Substitutions in a minibinder against Pedobacter DinB

The target is the damage-inducible protein DinB from Pedobacter.

Target sequence: MKDYFFNLLAFDHWTNVRLIQSMQTATDIPQRAKDLFNHLLATTRVWRSRMAGEMQDVEVWEKFDEQEWQELLDQNYQLMKGFMEQLQVEDLHRKIRYYNTKGVAYETIVSDILTHLIVHSGYHQGQIVSLMKPFLSTYPDLMYITYTREKK

Starting binder: SRRVRVAGLDIQVLIRPKRDRDGRPQVFLSFLVRDEAGELVFVHFYLAVADDDPEDEIIARGVRQALAILGIPPQ

Predicted structure:
Amino acid sequence: MKDYFFNLLAFDHWTNVRLIQSMQTATDIPQRAKDLFNHLLATTRVWRSRMAGEMQDVEVWEKFDEQEWQELLDQNYQLMKGFMEQLQVEDLHRKIRYYNTKGVAYETIVSDILTHLIVHSGYHQGQIVSLMKPFLSTYPDLMYITYTREKK
Amino acid sequence: SRRVRVAGLDIQVLIRPKRDRDGRPQVFLSFLVRDEAGELVFVHFYLAVADDDPEDEIIARGVRQALAILGIPPQ
């Protein structure tokens, strides 16, 4: 089970590296695409903090400079790998409790949070690529099946 | 971050100054709440502030709002 999530985190990192590279070659980056990518970076930090029992130090719509994107992405990846290395398999079922801004209580197990991060990333990456299309000559391939063919 | 003990809860508070879209001052508040059983719960929100509001008053307002969200009566 842990190896499966390690592989998905590596896939997620691979997709976001390719997405940054694509955006760096574009003729323009719409502000909404920047906001969505910043959201992906921030969301990982928020959920990792919660799972690790640490203070949340960013907001989910945090603003980062695009020059920081690659460094922040790599930091997030190392933080998530470090969390996974300390995690016991039994901890995949541990409940994380939190409230939304409307005061509604939630409990989510660690394995669902890990799954959410991958699915959420793919969801917003699709939005980002769609926004980027007028400004790209070629589109990034972010498909999991492509990743499996390139994985070493 | 600050630590506050209230209503049998151990609360860590992080405060970050922000500006809203109109340039008015606000803060982002993040809370890590530990109950008597040691269980953790996470709460966060924004508060509108004045530039000269004392940080201790802002944190007190934030703690009151966090307790209200958690369903804990005013202390």

All structures and binding changes described here were predicted by computer, and none was measured in the lab.

1. Introduced into the starting binder, L32D was a large setback for predicted binding. L32, on the binder's third strand, had rested against M55 in a target loop, and with aspartate the model could not place the binder reliably. A charge probably made a poor partner for the greasy methionine.

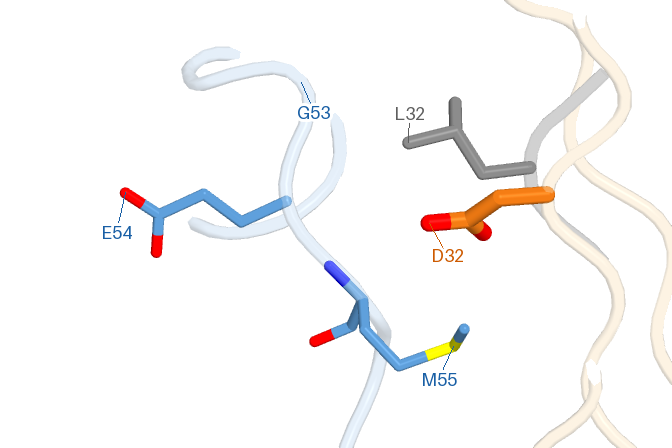
L32D near target G53, E54 and M55, with the old side chain gray, the new one orange and target residues blue. These views use one predicted model apiece and draw its polar contacts as dashes; a bond that most other predictions lack is treated as absent in the text.

2. I69T left the binder's modelled hold on the target much tighter. This residue, in the binder's helix, lay against target Y99 and G103 both before and after, so the contacts did not explain the gain. The smaller, more polar threonine may simply have fitted better. This variant became the incumbent, the design on which further steps were built.

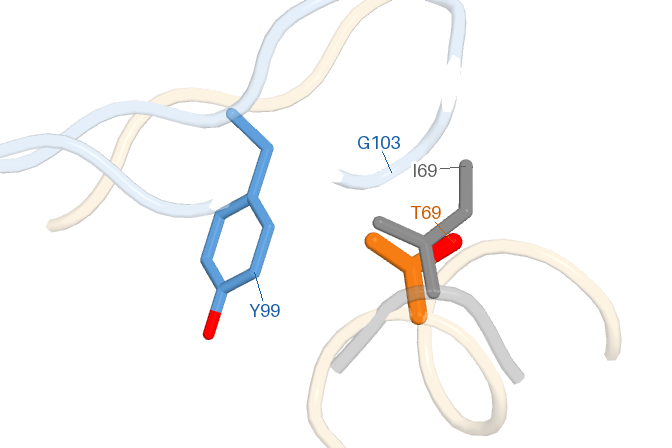
I69T beside target Y99 and G103.

3. What Y46A did to predicted binding was weaken it sharply. Y46, on the binder's fourth strand, had leaned on target E59 and hydrogen-bonded to it, while alanine made no lasting contact. The salt bridge from binder K18 to target E62 also went. Alanine was presumably too short to reach across.

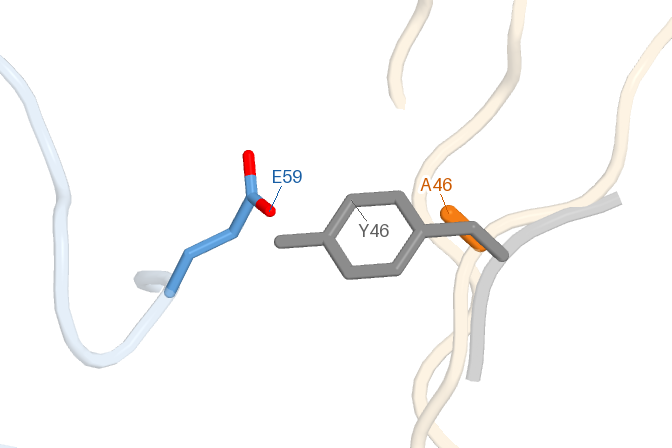
Y46A with target E59.

4. In silico, the F28Y variant's affinity was on par with the incumbent's. On the binder's third strand, F28 had touched target V58 and E59. Tyrosine kept E59 and added a hydrogen bond to target Q56, but binder S30 lost its bond to that residue's backbone. The exchanges apparently cancelled out, and F28 stayed.

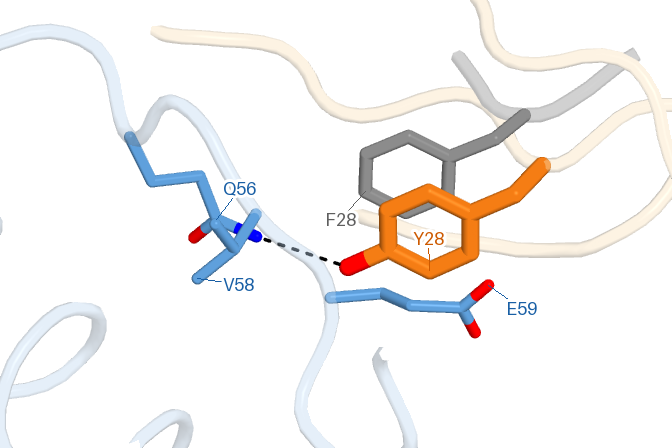
F28Y among target Q56, V58 and E59.

5. F42S made the binder bind worse in the prediction. F42, on the fourth strand, had nestled against target R50, G53, I96 and Y98 while its backbone paired with target R97 and Y99, as neighboring strands do in a sheet. Serine replaced all this with a hydrogen bond to the target's Q56 backbone. The ring may have helped hold the strands together.

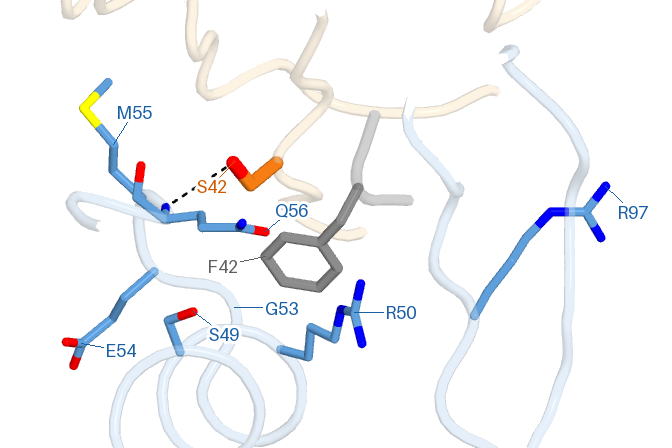
F42S near target R50, G53, Q56 and R97.

6. H44F, compared with the incumbent, produced looser computed binding. Histidine, further along the fourth strand, had hydrogen-bonded to target R50, whereas phenylalanine lay against target T101. The new contact seemingly did not repay the lost bond, or the larger ring fitted awkwardly.

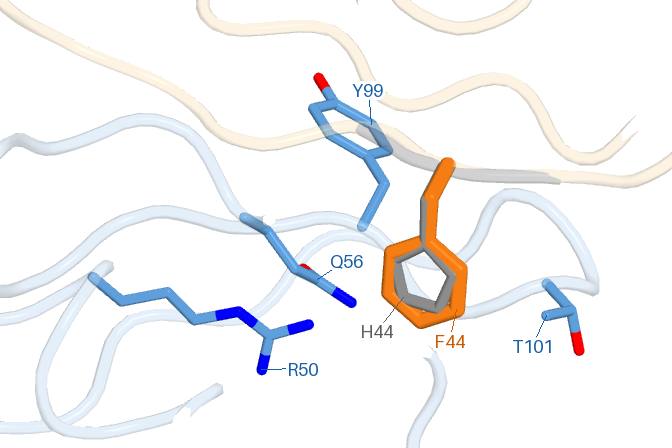
H44F with target R50, Q56, Y99 and T101.

7. L70K was a major setback for modelled binding. L70, in the binder's helix, had sat against target Y99, and the lysine variant had no dependable docked arrangement. The likely cause was a charge placed where a hydrophobic side chain had covered the tyrosine ring.

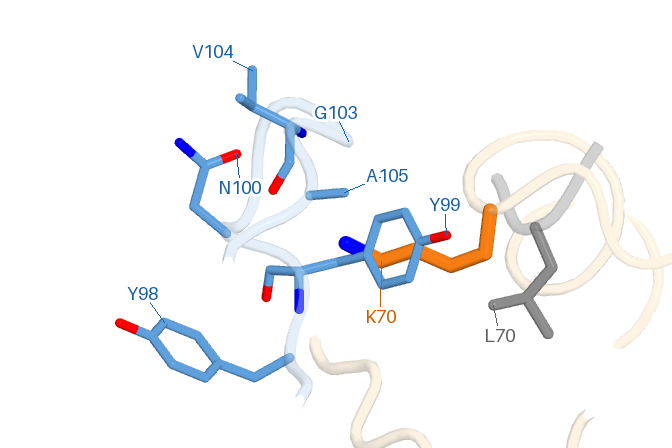
L70K, laid onto the earlier design's pose, near target Y98, Y99, N100 and G103.

8. Q12G left the predicted grip looser than the incumbent's. Q12, on the binder's second strand, had lain along target M55, which glycine hardly reached. Contacts also shifted elsewhere, with binder V41 leaving target R97. Removing the side chain may have cost both packing and strand stiffness.

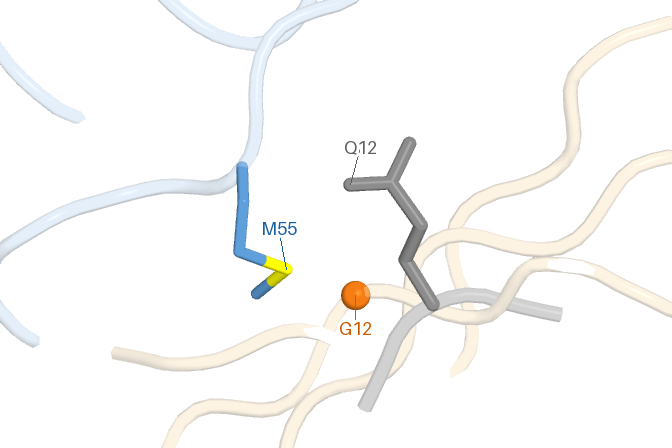
Q12G next to target M55.

9. V41E weakened computed binding severely. V41, on the fourth strand, had rested on target R97 and Y99. Although glutamate could in principle pair with the arginine, no reliable complex emerged. This spot seemed to need a compact nonpolar side chain suited to a strand.

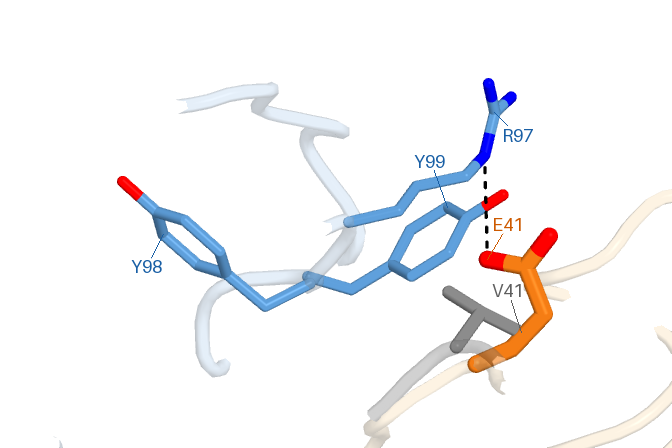
V41E facing target R97, Y98 and Y99.

10. The F42L variant's affinity declined steeply in silico. The phenylalanine had engaged target R50, G53, I96 and Y98, and with leucine the binder's position became uncertain. Hydrophobicity alone was apparently not enough, and the flat ring probably mattered. Why leucine fared worse than serine was unclear.

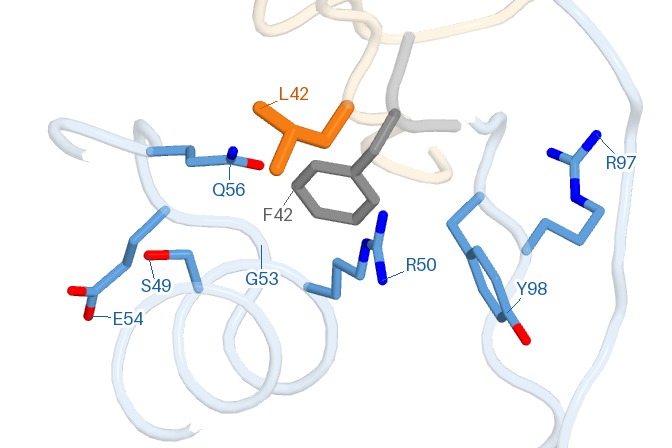
F42L amid target R50, G53, R97 and Y98.

11. Q12W was predicted to make the binder bind worse. Despite its size, tryptophan only grazed target M55, where glutamine had fitted, and binder L32 lost contact with target E54. Taken with the glycine result, this suggested that a medium-length, flexible side chain suited the position.

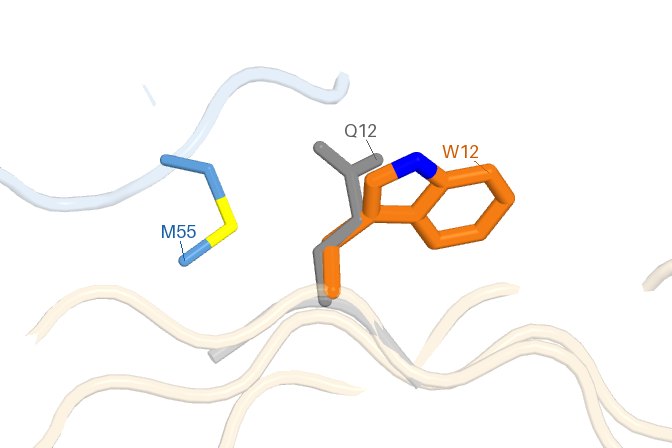
Q12W beside target M55.

12. R16Y produced far looser modelled binding than the incumbent. From the second strand, R16 had formed a salt bridge with target E62 and a hydrogen bond to the target's D57 backbone. Tyrosine instead touched D57 and bonded to the target's Q56 backbone, while binder L14 came away from D57. This acidic loop probably favored a long, positively charged partner.

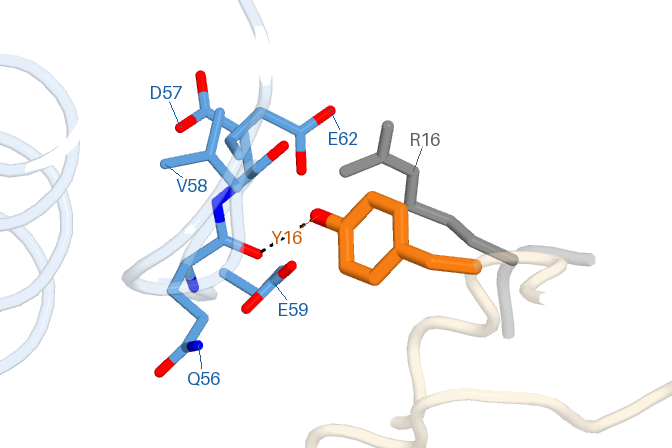
R16Y along target Q56, D57, E59 and E62.

13. Introduced into the incumbent, L32Q was a large setback for predicted binding. Leucine had covered target E54 and M55, and with glutamine the model again failed to settle on a binding mode. Since a neutral polar residue also did badly, the trouble with aspartate was probably lost hydrophobic packing as well as charge.

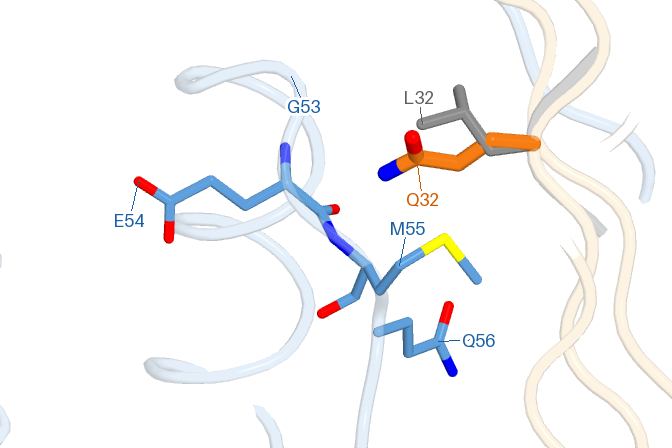
L32Q near target G53, E54, M55 and Q56.

14. L40F left the modelled hold tighter. On the fourth strand, L40 had only brushed target G53 and R97. Phenylalanine settled onto G53, and its backbone hydrogen-bonded to R97. Binder R34 also gained a bond to the G53 backbone, although the K18 bridge to target E62 was lost. Glycine leaves the backbone exposed, which plausibly suited a flat ring. The new incumbent carried L40F+I69T.

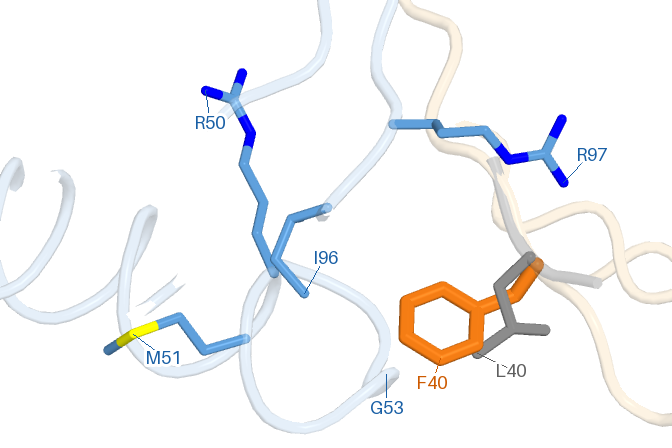
L40F with target R50, M51, G53 and R97.

15. F42H weakened predicted binding. Histidine kept the contact with target R50 and the backbone pairing with Y99, and added hydrogen bonds to the target backbone at S49 and E54. However, it gave up phenylalanine's contact with Y98 and its pairing with R97. A smaller, polar ring seemed only a partial stand-in.

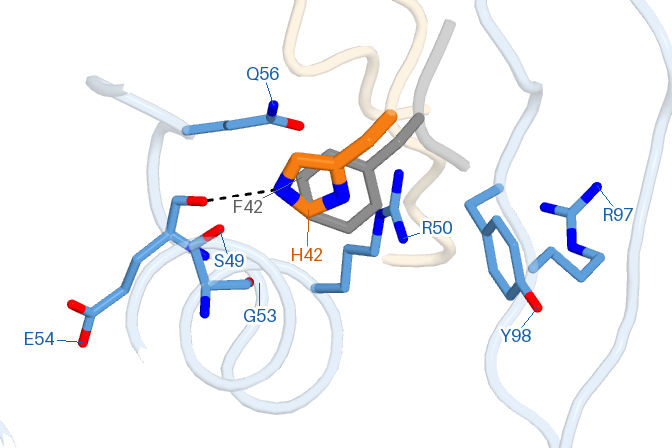
F42H among target S49, R50, E54, R97 and Y98.

16. In silico, the V41W variant's affinity fell below the incumbent's. Valine had touched both target R97 and Y99, but tryptophan kept only R97. A new salt bridge from binder E39 to R97 did not make up the difference. The indole was probably too bulky for valine's place.

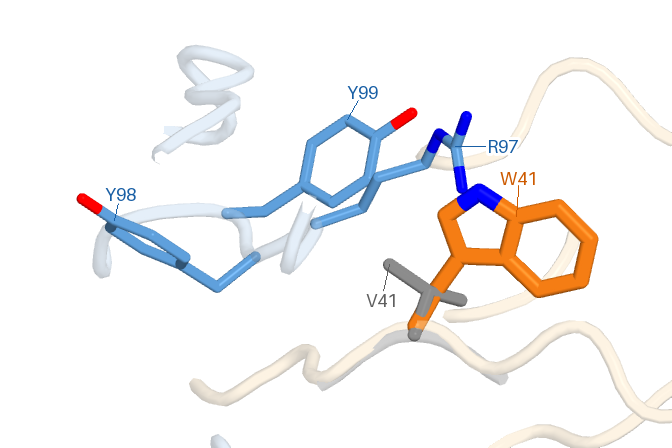
V41W against target R97, Y98 and Y99.

17. F28R made no real difference to computed binding. Arginine scarcely met target E59, on which phenylalanine had rested, despite their opposite charges. Elsewhere, binder R16 gained a salt bridge to target D57. As with tyrosine, the position appeared tolerant, and the incumbent was kept.

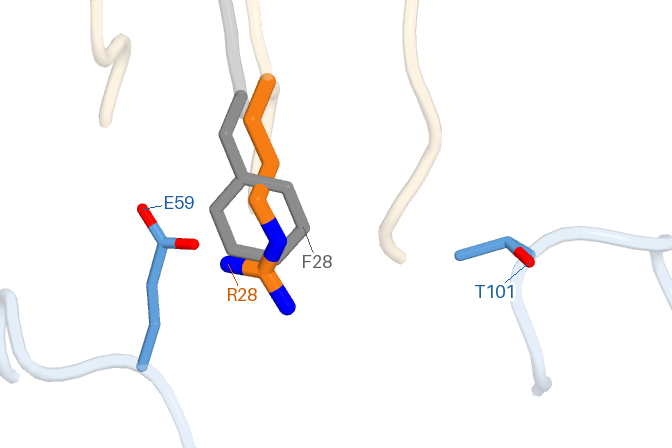
F28R with target E59 and T101.

18. S30L produced predicted binding equivalent to the incumbent's. Serine, on the third strand, had only skimmed target M55, whereas leucine pressed against both M55 and Q56. Meanwhile, binder R16 lost its bond to the target's D57 backbone and binder F28 left target E59. The gains and losses seemed to balance, so S30 remained.

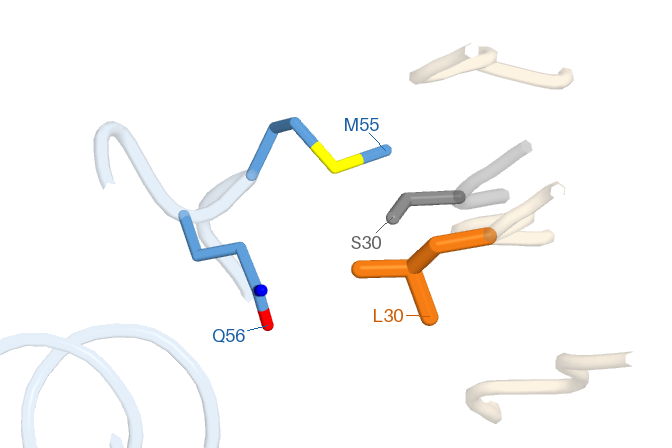
S30L beside target M55 and Q56.

19. Introduced into the incumbent, H44P was an improvement for predicted binding. By now the histidine no longer bonded to target R50 and made only glancing contacts. Proline fitted against target Y99 and T101, while binder L14 and S30 gained contacts with target Q56. Phenylalanine had also reached T101 without benefit, though in an earlier design, so proline's compactness or rigidity may have been what counted. The substitution was kept.

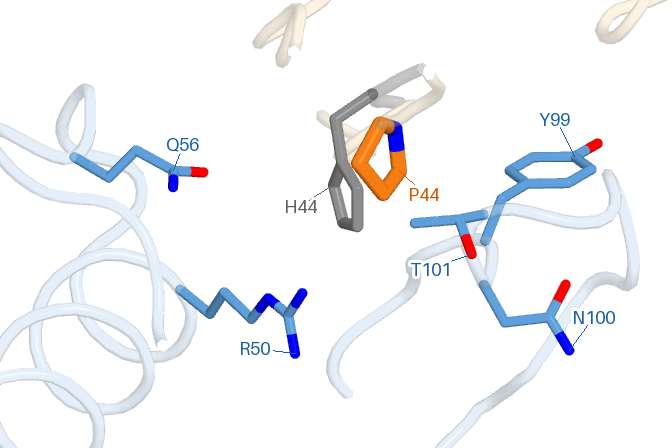
H44P near target R50, Q56, Y99, N100 and T101.

The best design overall carried L40F+H44P+I69T. Its interface was modelled with confidence, and its predicted binding was far better than that of the starting binder.

Final binder: SRRVRVAGLDIQVLIRPKRDRDGRPQVFLSFLVRDEAGEFVFVPFYLAVADDDPEDEIIARGVRQALATLGIPPQ

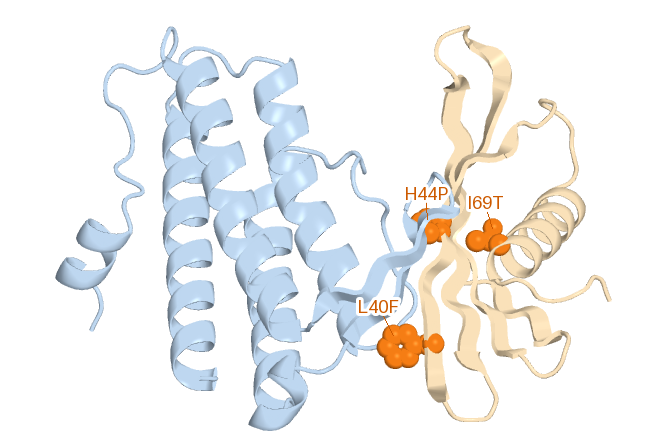
The whole final complex, with the target pale blue, the binder pale orange and the side chains that differ from the start as orange spheres.

The predictions favored a binder that paired its fourth strand with the target's strand at R97 to Y99. That meant phenylalanine at binder position 42 against target R50 and Y98, a compact valine at 41, and another phenylalanine at 40 over target G53. Target Y99 was best covered by proline at binder position 44, threonine at 69 and leucine at 70.

Along the target's loop, the predictions favored binder L32 and Q12 against M55, and binder R16 reaching the acidic stretch at D57 and E62. Binder Y46 was worth keeping over alanine, although its partner had shifted from target E59 to T101 by the end. Binder positions 28 and 30 tolerated the changes tried.

The things to avoid, by these predictions, were polar residues at binder position 32, charges at 41 or 70, tryptophan at 12 or 41, stripping the side chain from 12 or 46, and giving up R16 or F42. Extra hydrogen bonds or salt bridges did not compensate when those anchors were disturbed.